# Designing a nanobody against a halobacterial output domain

The target is a halobacterial output domain-containing protein from Haloarculaceae.

Target sequence: MPREPSDDDEQRGDPPGIVRAQIEPRSETADNEFLELVARLEGVDTTELPSLYREVNHTIENLFKTPPSSAAQMEVAFSYSGYRVTIDQRGNVKLVRVDDSGTA

Starting nanobody, numbered sequentially along the chain: QVQLQESGGGLVQAGGSLKLSCTASGLTSNNHIMGWFRQIARKKREFVASIIIIRDKTNYLDSVKGRFIISRDDAKNTLYLQMNSLKPEDTAVYYCAAMDITRPGNYFSEEDYWGQGTQVTVSS

Here is the predicted structure of the unmutated complex.
């Protein structure tokens, strides 16, 4: 079957393995909000997740602390806890679940 | 505009099996955890089983583990509960529920989506 129908609105649903969420774009809280989001998706407590600092350092914090101009529309992308993650300057989060059998 | 409708309840002998269905309309994203709860009259609703959609990860009440199987059909937007080896203590009204897990908050609160319930009666 080809990729999901080209209409990407929420009424048709995202393809399996993709989740979109929103966190506050604030350097002081973004790491914790992101960890809590992943914990809910994984069905675990945040203490069971890999160390965010060890995996991605201050990347999320810095995205919001010293953002480039709005025209740059900066995004950060990284892998964390079995997800390929993209976060933009407005706090939009996209998580794509990565199949352990040989992807990313 | 999310609506959940349970079906498949009924009367069954102890040791028997029953399969509940929950059709979800208006639920269009991978952002949810779905679950089954049950309630005996005048008691609080009891968690039975859940599935985190994005992870296909299930969780079960200890007393039903190994007997009940939660599953879903993405194409039909339908959640199932296969109930095997039924016991009289499984008699209850069974409710389907859904919650958006991308938002913080308590799991399966009054603000989340609930069906109207379907009666399961297990005779001894």

All structures and outcomes here come from computer predictions, not experiments.

## Round 1

Q: In which direction does changing the binder's Tyr107 to Ser push predicted binding?

A: Downward. In CDR3, Tyr107 only grazes the target's Arg40, yet with serine the binder cannot be placed reliably. The ring may help support the loop in this sequence. The starting design remains the running best.

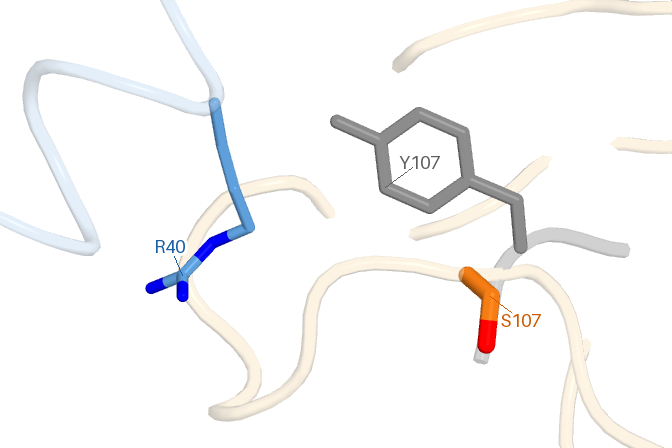
Tyr107 to Ser near the target's Arg40, with the old side chain gray, the new one orange and target residues blue. Throughout, dashed lines are the polar contacts of just the one model drawn; only those that persist from model to model count as bonds in the text.

## Round 2

Q: What is the predicted effect on binding of Asn30 to Leu with Ile52 to Phe?

A: Strongly negative. Asn30 in CDR1 hydrogen-bonds to the backbone of target Pro15 and Ile18, which leucine's side chain cannot do. Ile52 in CDR2 rests against target Leu41, where phenylalanine may be too bulky. No dependable complex emerges, and either substitution could be responsible.

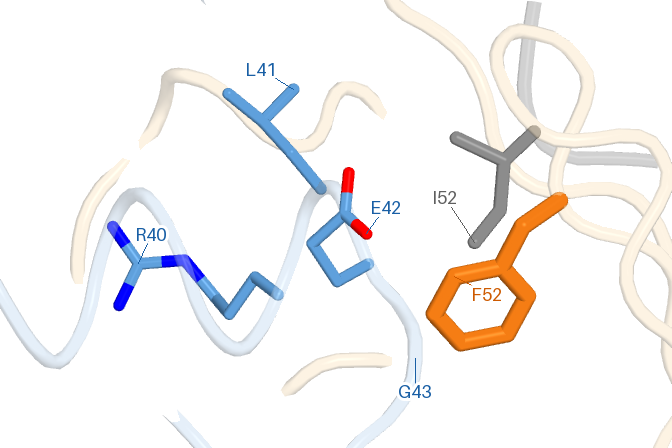
Ile52 to Phe beside target residues Arg40 to Gly43.

## Round 3

Q: How does predicted binding shift, if at all, with Ser29 to Thr and Arg55 to Asn?

A: It shifts far downward, leaving the binder's position uncertain. Ser29 in CDR1 has no lasting contact. Arg55 in CDR2 forms a salt bridge with target Glu42 and lies against the like-charged Arg97. Losing that bridge is a plausible cause, though the substitutions are not tested separately.

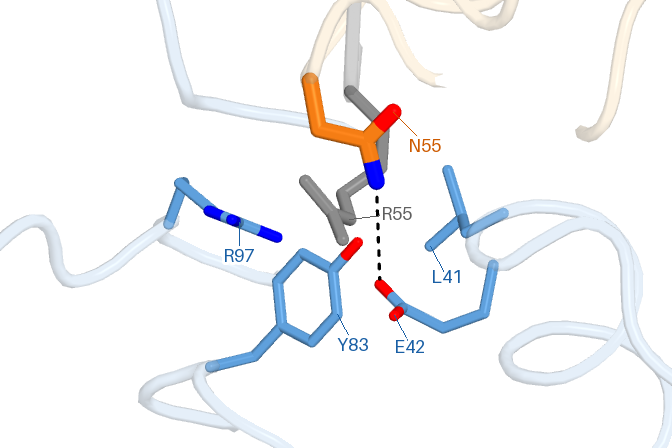
Arg55 to Asn near the target's Glu42 and Arg97.

## Round 4

Q: Can I order Thr28 to Lys with Ile54 to Tyr without expecting to lose binding?

A: No, predicted binding drops sharply. Thr28 in CDR1 brushes target Gly13 and Asp14, while Ile54 in CDR2 nestles against target Gly17, Val19 and Leu41. The variant finds no convincing fit. Tyrosine may crowd that nonpolar patch, but the lysine could also contribute.

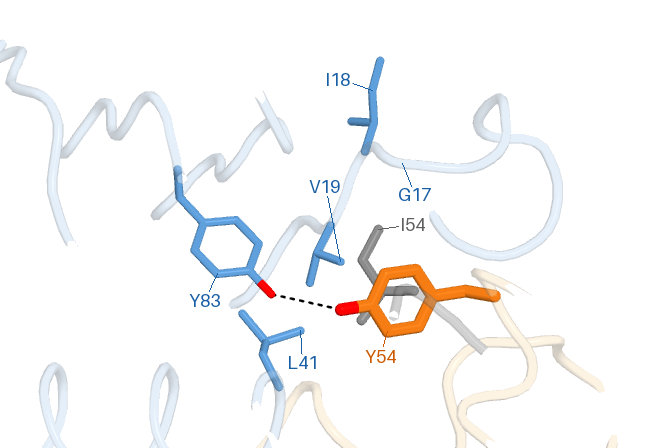
Ile54 to Tyr among the target's Gly17, Val19 and Leu41.

## Round 5

Q: With Glu111 to Tyr, is the binder predicted to become less sticky toward the target?

A: Yes, much less sticky, and its placement becomes unreliable. Glu111 in CDR3 has no persistent target contact, so the contacts do not explain the loss.

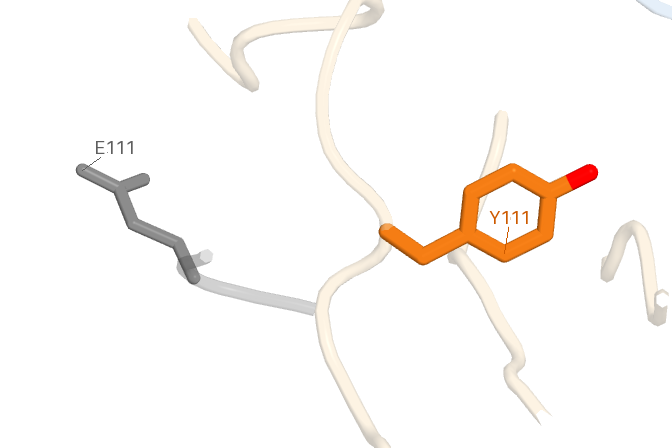
Glu111 to Tyr laid onto the earlier design's pose, with no target residue close enough to draw.

## Round 6

Q: Which way does Thr102 to Val push predicted binding?

A: Downward. Both residues at this CDR3 position sit against target Ala21 and Leu37 and hydrogen-bond through their backbone to target Arg40. Valine has threonine's shape without its hydroxyl, so that group may matter in a way these contacts miss.

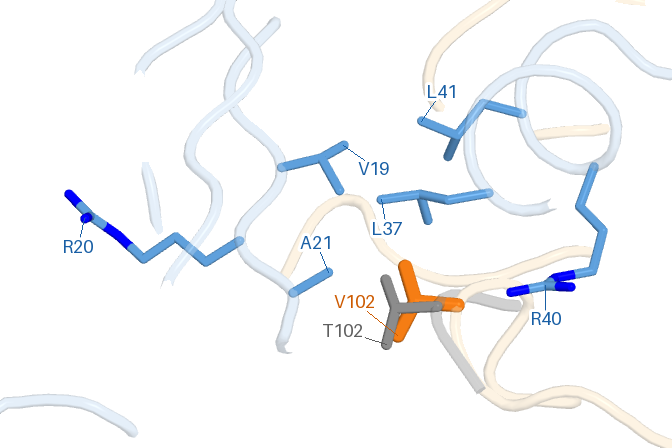
Thr102 to Val beside the target's Ala21, Leu37 and Arg40.

## Round 7

Q: What is the predicted effect of Pro104 to Arg on binding?

A: Negative. Pro104 in CDR3 lightly touches target Arg40, and the arginine variant has no well-defined position on the target. Removing proline's rigid ring may loosen the loop.

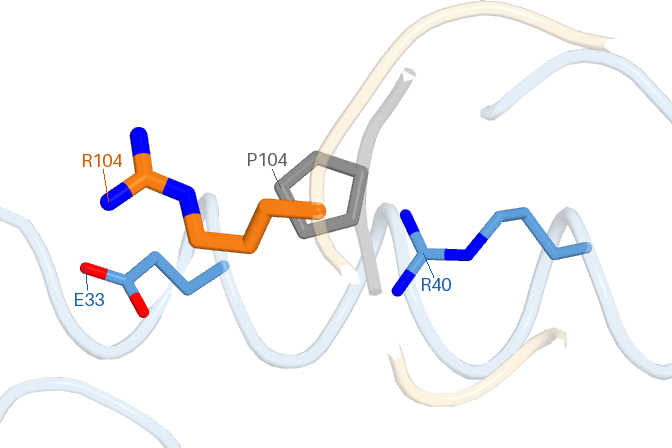
Pro104 to Arg near the target's Glu33 and Arg40.

## Round 8

Q: How does predicted binding shift with Lys57 to Tyr?

A: It shifts steeply downward. Lys57 in CDR2 hydrogen-bonds to the backbone of target Glu42 and Gly43, where a helix ends. Exposed carbonyls at such a helix end suit a flexible, positive side chain. Tyrosine probably cannot substitute, and no trustworthy complex forms.

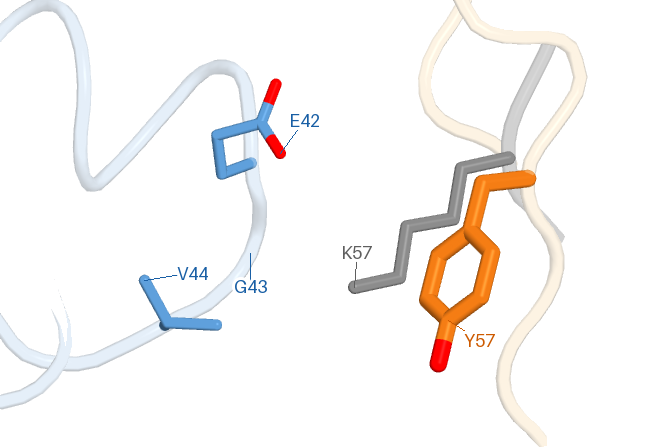
Lys57 to Tyr beside the target's Glu42, Gly43 and Val44.

## Round 9

Q: Can I order Ile101 to Asn with Thr102 to Phe and expect to keep binding?

A: No, predicted binding falls heavily, with no settled arrangement. Ile101 in CDR3 lies against target Arg40 and Leu41, and its backbone hydrogen-bonds to Arg40. Asparagine offers less nonpolar surface there, while phenylalanine may overfill Thr102's place by target Ala21 and Leu37. Their effects cannot be separated.

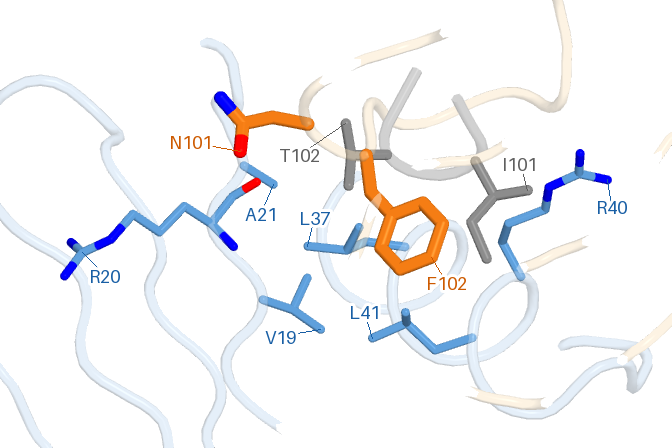
Ile101 to Asn and Thr102 to Phe near the target's Ala21, Leu37, Arg40 and Leu41.

## Round 10

Q: Do Ile52 to Asp and Thr102 to Gly make the binder less sticky in the prediction?

A: Yes, far less sticky, and it no longer docks convincingly. Aspartate brings a charge to where Ile52 meets the greasy target Leu41. Glycine removes the side chain that meets target Ala21 and Leu37. Either could be costly.

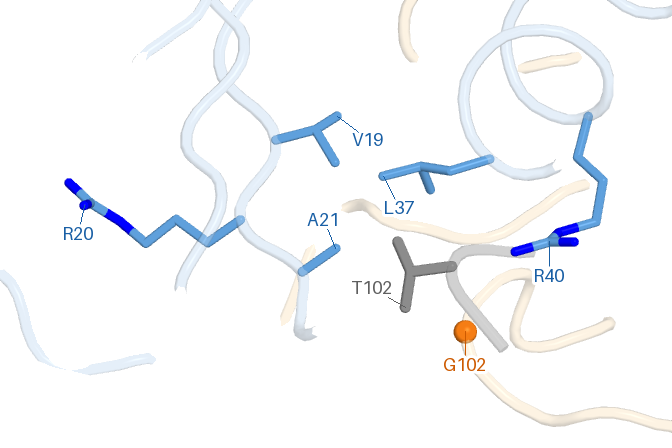
Thr102 to Gly laid onto the earlier design's pose, near the target's Ala21, Leu37 and Arg40.

## Round 11

Q: In which direction does Ile101 to Leu with Tyr107 to Ser push predicted binding?

A: Strongly upward. Leu101 keeps isoleucine's backbone hydrogen bond to target Arg40 and its packing against Arg40 and Leu41. Ser107 gives up tyrosine's light touch on Arg40, and the binder's Asn31 loses its hydrogen bond to the backbone of target Arg20.

Tyr107 to Ser alone did worse in round 1, so leucine makes the difference when serine is present. Its different branching may fit the target helix better, though the contacts do not show this. Both substitutions carry forward in the new running best.

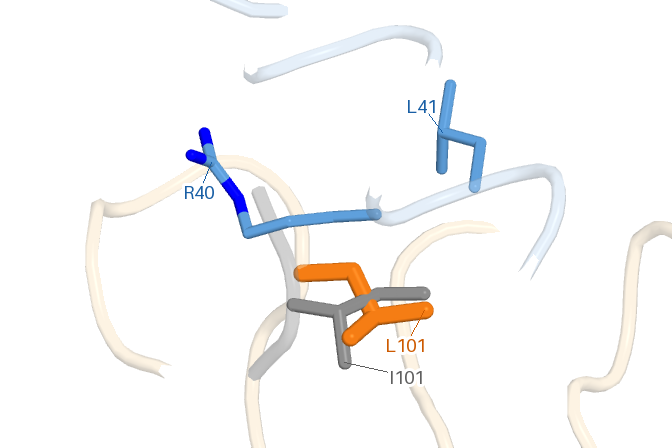
Ile101 to Leu against the target's Arg40 and Leu41.

## Round 12

Q: What is the predicted effect of Pro104 to Gln on binding?

A: Strongly negative. Glutamine trades proline's faint contact with target Arg40 for an equally faint one with target Glu33, and the binder's Asn31 gains packing against target Val19. These changes hardly explain the drop, which again suggests that proline shapes CDR3.

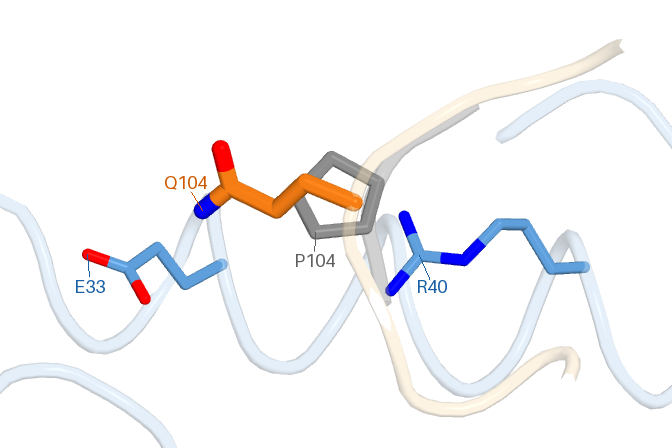
Pro104 to Gln near the target's Glu33 and Arg40.

## Round 13

Q: How does predicted binding shift with Asn30 to Arg and Pro104 to His?

A: It shifts far downward. Arg30 still lies against target Pro16 but loses asparagine's hydrogen bonds to the Pro15 and Ile18 backbone, along with its packing on Ile18. His104 gains a backbone hydrogen bond to target Arg40, which evidently does not compensate. Both the lost bonds and the missing proline are suspects.

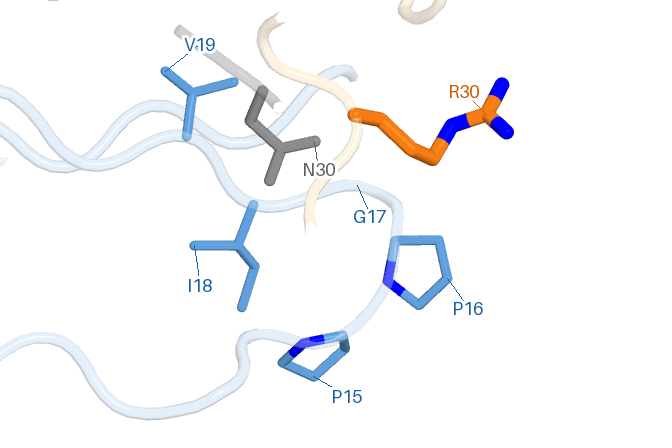
Asn30 to Arg along target residues Pro15 to Val19.

## Round 14

Q: Can I order Met99 to Arg without expecting to lose binding?

A: Yes, binding is predicted to improve. Neither residue at this CDR3 position stays in contact with the target, so the contacts offer no explanation. An effect on loop shape or on attraction to the acidic target is possible. Arg99 joins Leu101 and Ser107 in the running best.

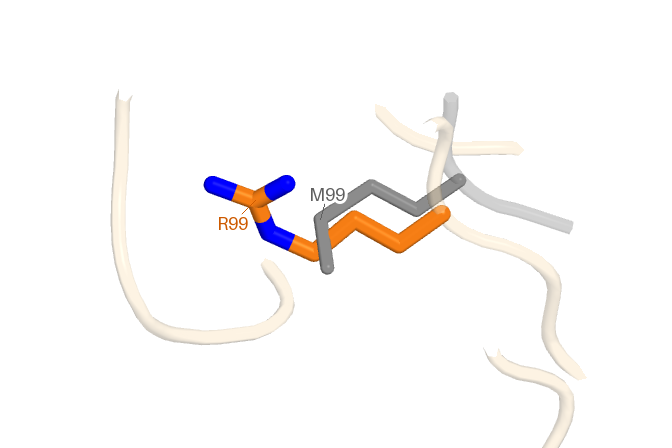
Met99 to Arg, with no target residue close enough to draw.

## Round 15

Q: With Gly105 to Val, is the binder predicted to become less sticky?

A: No, about equally sticky. Both residues only skim target Arg40, so this CDR3 position seems to have room for valine without gaining from it. The running best keeps glycine.

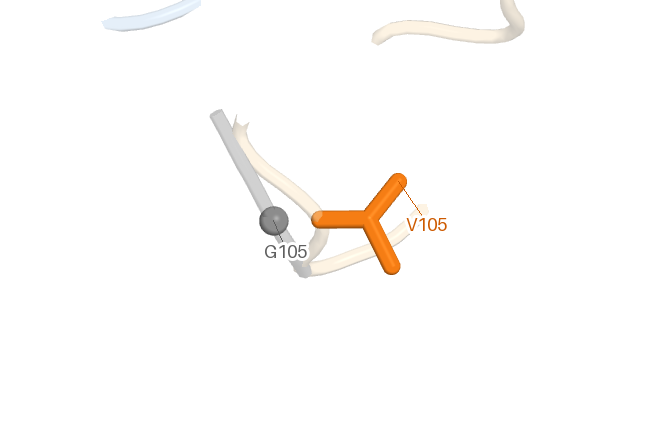
Gly105 to Val, with no target residue near enough to show.

## Round 16

Q: Which way does Ile52 to His with Leu101 to Asp push predicted binding?

A: Sharply downward, with no credible docking. In the running best, Ile52 lightly touches target residues Arg40 to Gly43, and Leu101 presses against Arg40 and Leu41. Aspartate might in principle pair with Arg40, but both substitutions put polar groups near Leu41, which may outweigh any such benefit.

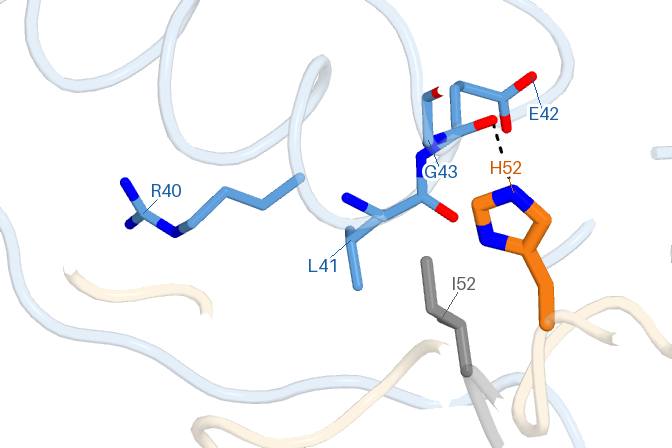
Ile52 to His beside target residues Arg40 to Gly43.

## Round 17

Q: What is the predicted effect on binding of Arg55 to Gly with Gly105 to Met?

A: Strongly negative, and the complex becomes ill-defined. Glycine removes Arg55's salt bridge to target Glu42 and its packing against Glu42 and Arg97. Position 105, at the edge of target Arg40, tolerated valine, so suspicion falls on losing Arg55, although methionine is untested alone.

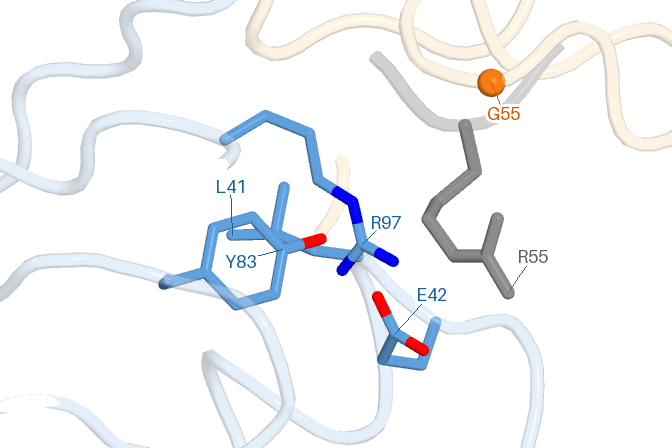
Arg55 to Gly laid onto the earlier design's pose, near the target's Glu42 and Arg97.

## The best design

The overall best comes from round 14 and carries Met99 to Arg, Ile101 to Leu and Tyr107 to Ser. It is predicted to bind far better than the start, with moderate confidence in the modelled interface.

Final sequence: QVQLQESGGGLVQAGGSLKLSCTASGLTSNNHIMGWFRQIARKKREFVASIIIIRDKTNYLDSVKGRFIISRDDAKNTLYLQMNSLKPEDTAVYYCAARDLTRPGNSFSEEDYWGQGTQVTVSS

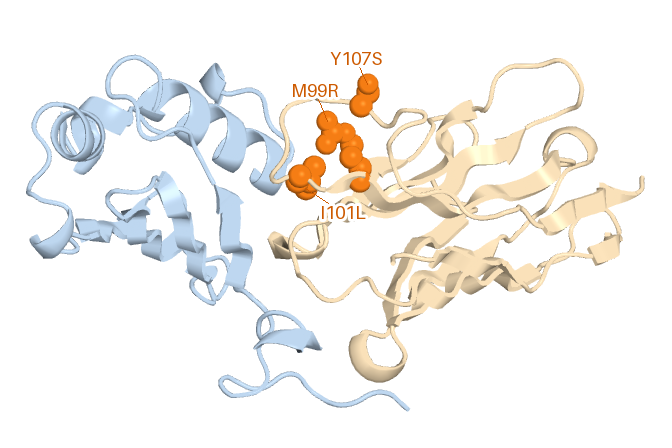
The whole final complex, with the target pale blue, the binder pale orange and the side chains that differ from the start as orange spheres.

## What this target wants

The predictions favor nonpolar, aliphatic side chains around target Leu41: leucine at binder position 101 and isoleucine at 54 and, more peripherally, 52. The binder's Thr102 suits target Ala21 and Leu37, while the backbones of Leu101 and Arg103 hydrogen-bond to target Arg40.

Around this core, they favor keeping the binder's polar anchors. Asn30 and Asn31 bond to the target backbone at Pro15, Ile18 and Arg20. Positively charged Arg55 pairs with target Glu42, and Lys57 reaches the backbone of Glu42 and Gly43. Binder residues with little or no contact also matter, with Arg99, Pro104 and Glu111 each preferred over the alternatives tried.

The predictions disfavor replacing those anchors or Pro104, and putting aromatic or polar side chains at binder positions 52, 54 and 101. Much of that evidence comes from paired substitutions, so it is firmer for the combinations than for any single residue.